# Fitting a nanobody to a polymerase beta nucleotidyltransferase domain

A tryptophan on one helix dominates this site on the target, a polymerase beta nucleotidyltransferase domain-containing protein. The starting nanobody surrounds it with framework residues and all three binding loops, CDR1 to CDR3. Every structure and effect described here comes from a computer prediction of the interface, not from measurement.

Target sequence: MTCDSRVQPLLRNIVEQAKGDATILAVMLFGSTARGEQHPDSDVDICLVLEPGTYAPEVLMDTRLGYLAAFPADIQIFQQLPIYIRQRVLKEGKVLWCRDEDALYDLAWRTVQAFDDFKPLYDRYLDEVARDRP

Starting nanobody: QVQLQESGGGLVQAGGSLRLSCAASGRTSRIVIDGWFRQAPGKEREFVAAVFVSSGSTYNADSVKGRFTISRDNAKNTVSLQMNSLKPEDTAVYYCAALALDYSTGSFGLYWGQGTQVTVSS

Numbering runs sequentially along each chain, not by an antibody scheme, and the tryptophan is target W109. Each candidate is made from the working design, the best so far.

## 1. F52Q

Binder F52, in CDR2, rests against target D102 and D106. Suppose F52Q is introduced: what happens to binding?

It likely improves, and F52Q enters the working design. Q52 stays against target D102 and hydrogen bonds to its backbone, although binder Y59 loses hydrogen bonds to target D106 and W109, and binder L99 leaves target Y105. An amide may suit this acidic patch better than an oily ring.

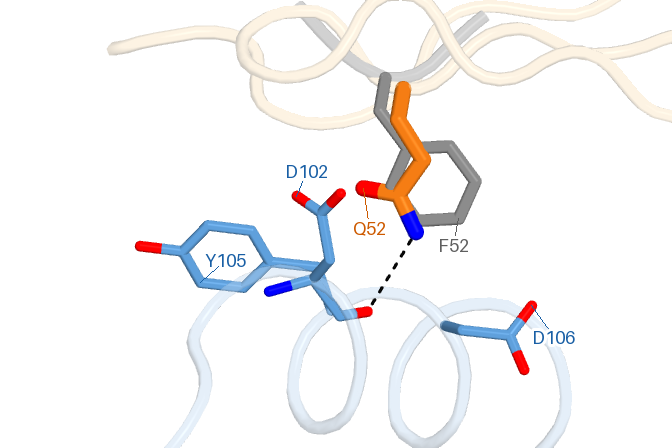
F52Q beside target D102, Y105 and D106, with the old side chain gray, the new one orange and target residues blue. Throughout, dashed lines are the polar contacts of just the one model drawn; the discussion ignores those that don't recur across predictions.

## 2. F108H

Binder F108, in CDR3, nestles among target L90, V95, L104, Y105 and A108, its backbone hydrogen bonded to that of L90. After F108H, how well does the nanobody bind?

Probably far less well, so F108 stays. No reliable complex emerges. Histidine is smaller and more polar, presumably a poor match for this hydrophobic pocket.

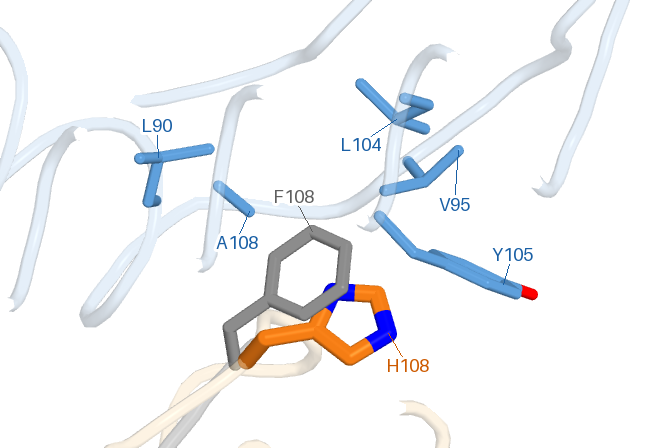
F108H laid onto the earlier pose, among target L90, V95, L104, Y105 and A108.

## 3. V32A and L110G

Binder V32, in CDR1, touches target Y105, while L110, in CDR3, covers target W109 and V112. Do V32A and L110G make binding stronger, weaker or no different?

Much weaker, by prediction, and both are dropped. The nanobody's placement becomes uncertain. Both edits strip away hydrophobic surface, a plausible cause, but their effects cannot be separated.

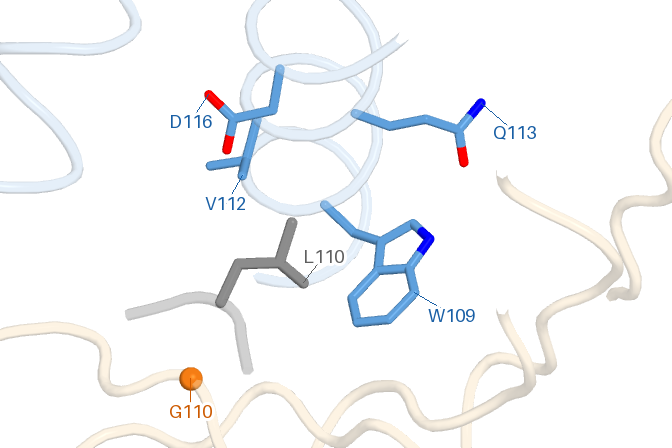
L110G beside target W109, V112, Q113 and D116.

## 4. V32W and Y59L

Binder V32 leans on target Y105, and Y59, in CDR2, only grazes target D106. What happens if V32W and Y59L go in together?

Binding probably weakens sharply, and neither is kept. The nanobody docks differently: W32 meets target E101 and Y105 and hydrogen bonds to D102, while L59 reaches target P120 and L121. The original arrangement may not accommodate the bulky tryptophan, though losing the tyrosine could also matter.

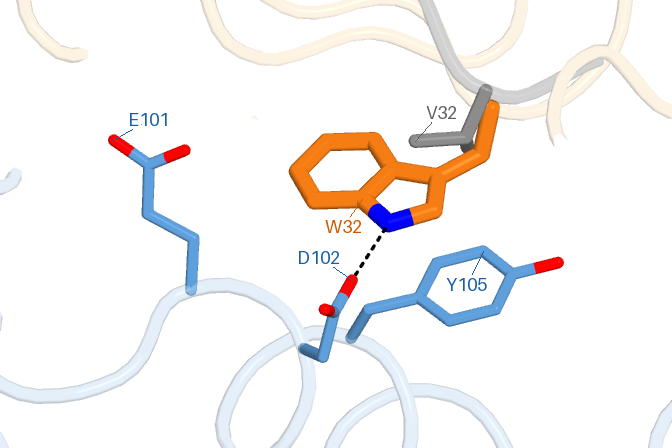
V32W near target E101, D102 and Y105, with the old binder laid onto the new pose.

## 5. Q52I

Binder Q52 lies against target D102 and hydrogen bonds to its backbone. How well does the design bind after Q52I?

Probably much less well, so Q52 remains. The prediction settles on no convincing arrangement. Isoleucine, like the original phenylalanine, cannot form a side-chain hydrogen bond, which suggests that polarity matters here.

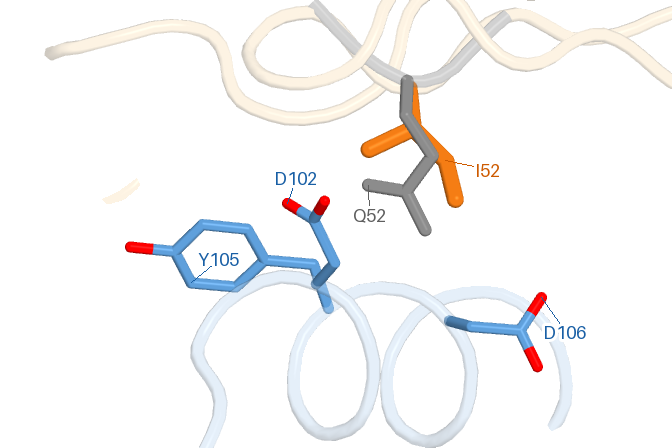
Q52I beside target D102, Y105 and D106.

## 6. R30Y

In the working design, R30 of CDR1 hydrogen bonds to target Y105. Where does R30Y belong: stronger, weaker or unchanged?

It is predicted to be far weaker and is set aside. There is no dependable structure to inspect. A rigid, neutral ring may be a poor substitute for a flexible, positive side chain near the target's acidic patch.

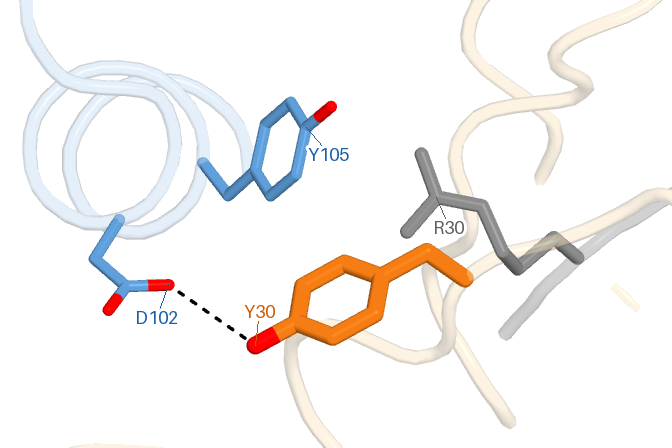
R30Y beside target D102 and Y105.

## 7. D102N and G106R

In CDR3, the binder's own D102 makes no lasting target contact, while G106 shares a backbone hydrogen bond with target V95. Suppose D102N and G106R are made: what follows?

Binding likely improves, and both join the working design. R106 keeps the backbone pairing, adds a hydrogen bond to the backbone of target V95 and lies along target K94. Binder L99 regains target Y105, while N102 still has no steady partner. The arginine's contacts could explain the gain, but neither edit is tested alone.

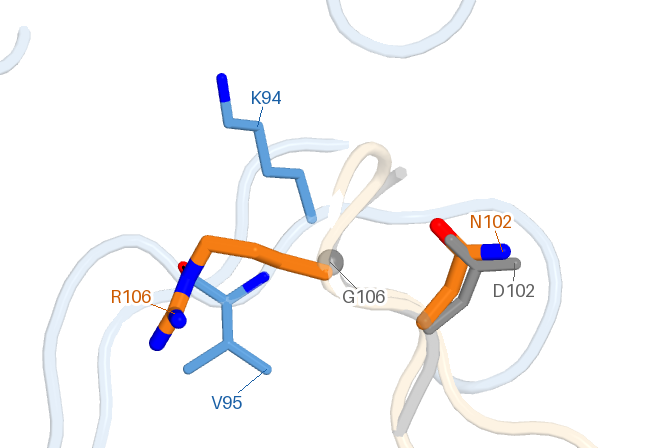
Binder edits G106R and D102N, with target K94 and V95.

## 8. S54W and L101M

Binder S54, in CDR2, hydrogen bonds to target D102, and L101, in CDR3, presses on target Y105. After S54W and L101M, how good is binding?

Probably far poorer, so both are discarded. W54 keeps a hydrogen bond to target D102 and rests on it and Y105, but M101 only brushes target V95 and Y105, and binder S55 loses its hydrogen bond to target D102. These losses may outweigh the added surface, though neither edit can be singled out.

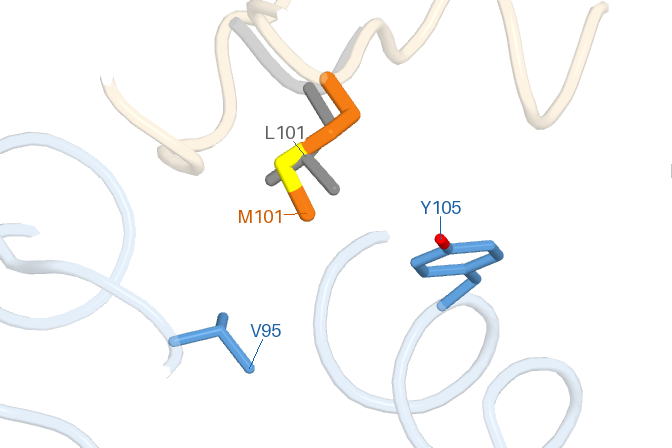
L101M beside target V95 and Y105.

## 9. D34M and R106G

Binder D34, in CDR1, has no consistent target contact, whereas R106 engages target K94 and the backbone of V95. Do D34M and R106G strengthen binding, weaken it or leave it alone?

They are predicted to weaken it greatly, and neither is retained. No trustworthy pose results. Losing the arginine may cost something, but earlier designs dock with glycine there, so D34M may contribute in a way the contacts do not explain.

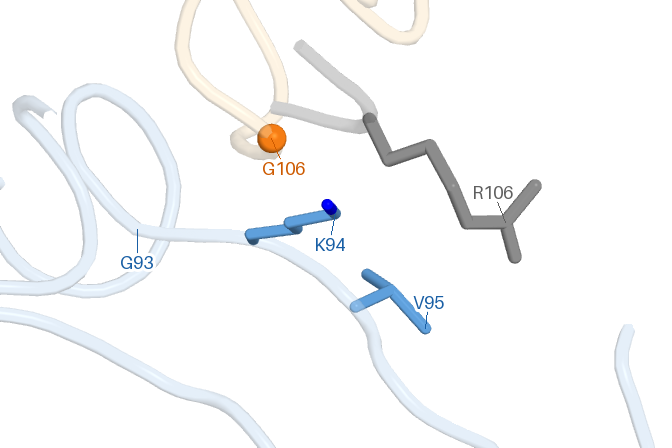
R106G laid onto the earlier pose, beside target G93, K94 and V95.

## 10. R106Q and F108A

Binder R106 runs along target K94 and V95, and F108 fills the neighboring hydrophobic pocket. What would R106Q and F108A do to binding?

They would probably weaken it severely, so the working design stands. The modelled complex is too uncertain to read. Alanine would leave the pocket largely empty, a likely cause, although R106Q may share the responsibility.

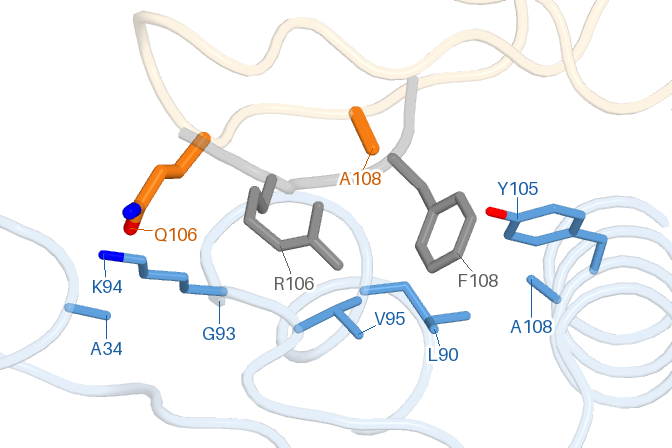
F108A and R106Q laid onto the earlier pose, with target residues including L90, K94, V95, Y105 and A108.

## 11. Y103L

Binder Y103, in CDR3, makes no sustained contact with the target. After Y103L, how well does the nanobody bind?

Probably about as well as before, and the working design keeps Y103. Leucine finds no steady partner either, which may be why the swap matters so little.

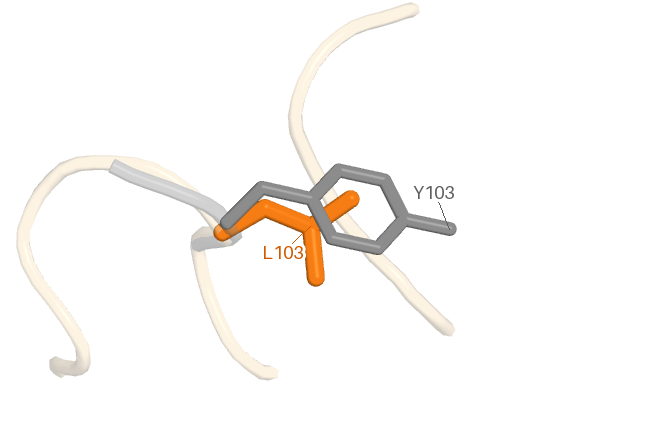
Y103L, with no target residue close enough to be drawn.

## 12. R30K and S107N

Binder R30 hydrogen bonds to target Y105, while S107, in CDR3, now only skims target L90, K91 and G93. Is the candidate with R30K and S107N stronger, weaker or unchanged?

Stronger, by prediction, and both edits are carried forward. N107 rests on target K91 and hydrogen bonds to the backbones of K91 and G93. K30 hardly reaches target Y105, and binder S55 loses its hydrogen bond to target D102. The asparagine's bonds may more than repay those losses, with lysine preserving the positive charge, but the two contributions are not isolated.

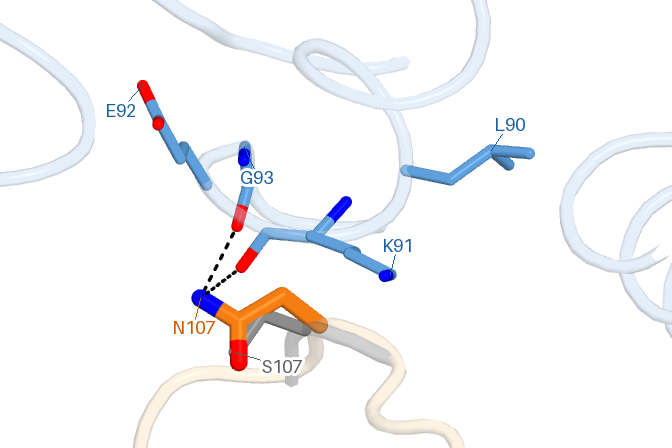
S107N beside target L90, K91, E92 and G93.

## 13. L101R and F108G

Binder L101 sits against target Y105, which also lines the pocket around binder F108. Suppose L101R and F108G are introduced: how does binding respond?

It probably weakens drastically, and both are left behind. No clear docking emerges. Glycine removes the pocket's filling and may loosen CDR3, while arginine puts a charge at a hydrophobic contact. Either could be harmful.

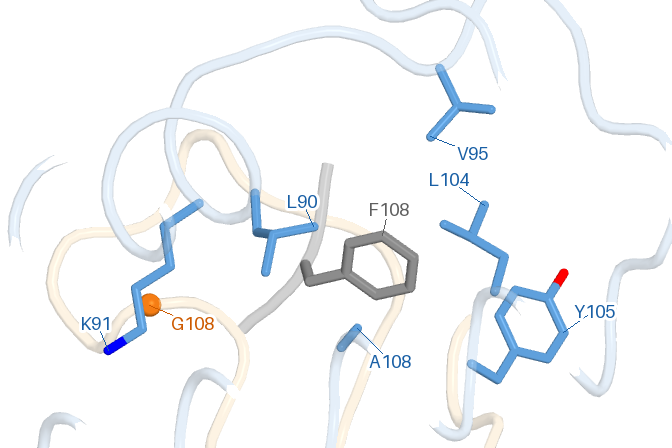
F108G laid onto the earlier pose, among target L90, K91, V95, L104, Y105 and A108.

## 14. I33V and F108Y

Binder I33, in CDR1, bridges target Y105 and W109, and F108 occupies the pocket by target L90 and V95. How well does the design bind after I33V and F108Y?

Probably far less well, so neither is adopted. Although both edits are conservative, the pose becomes unreliable. The pocket may have no room or partner for a hydroxyl, and valine may cover the two target rings less fully.

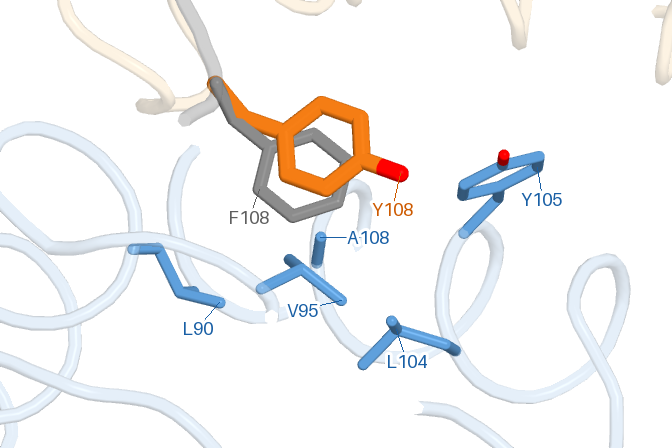
F108Y laid onto the earlier pose, among target L90, V95, L104, Y105 and A108.

## 15. L99N

Binder L99, in CDR3, tucks against target A108 and W109. Does L99N give a stronger binder, a weaker one or no change?

A weaker one is predicted, and L99 stays. N99 makes only glancing contact with target Y105, A108, W109 and V112, and the nanobody shifts. Binder D34 and F47 reach target W109, and K30 gains a backbone hydrogen bond to target Y105. However, binder I33 loses target Y105 and W109, and F37 loses target Q113. A polar amide seems ill suited to this hydrophobic center.

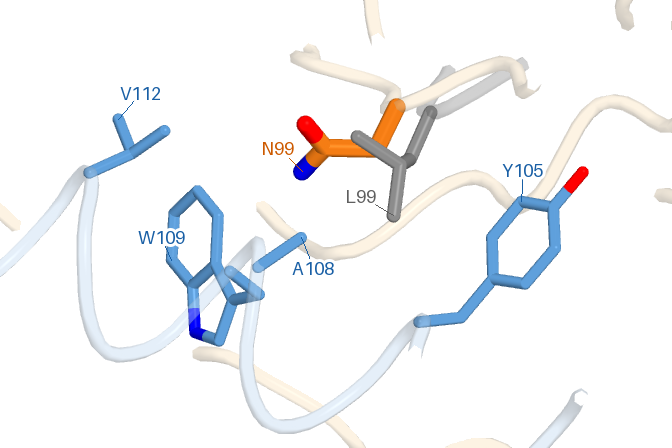
L99N beside target Y105, A108, W109 and V112.

## Which design comes out on top?

Candidate 12 does, carrying R30K, F52Q, D102N, G106R and S107N. It is predicted to bind far better than the starting nanobody, and its interface is modelled with confidence.

Final nanobody: QVQLQESGGGLVQAGGSLRLSCAASGRTSKIVIDGWFRQAPGKEREFVAAVQVSSGSTYNADSVKGRFTISRDNAKNTVSLQMNSLKPEDTAVYYCAALALNYSTRNFGLYWGQGTQVTVSS

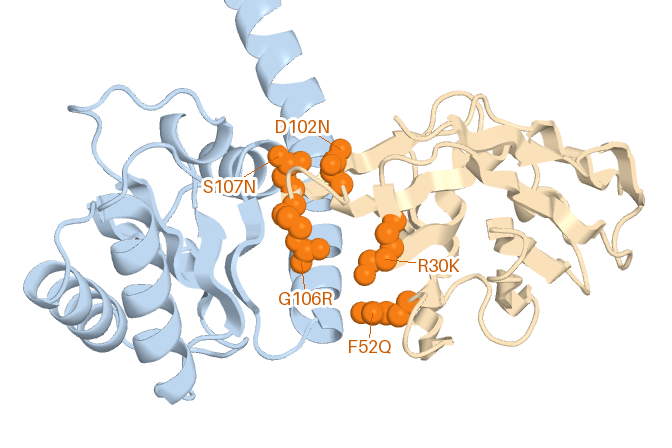
The whole final complex, with the target pale blue, the binder pale orange and side chains that differ from the start as orange spheres.

## What does this target want from a binder?

The predictions favor a hydrophobic center. Binder I33, F37, A50, A97, L99 and L110 surround target W109, while binder V32, I33 and L101 cover target Y105. The pocket formed by target L90, V95, L104, Y105 and A108 appears to want phenylalanine at binder position 108. Every candidate replacing it fares far worse, though only histidine is tested alone.

Around the rim, they favor polar side chains that reach the target's backbone: binder Q52 at target D102, and binder N107 at target K91 and G93. Binder R106 lies along target K94 and pairs with V95, although it and N107 each arrive with a second edit. Binder S54 and Y59 add hydrogen bonds to target D102 and D106 respectively, and framework R45 forms a salt bridge with target D117.

The predictions argue against polar replacements at binder positions 99 and 108, hydrophobic ones at 52 and tyrosine at 30. Paired edits also suggest, less firmly, avoiding tryptophan at 32 or 54 and any trimming of the side chains that cover target Y105 and W109.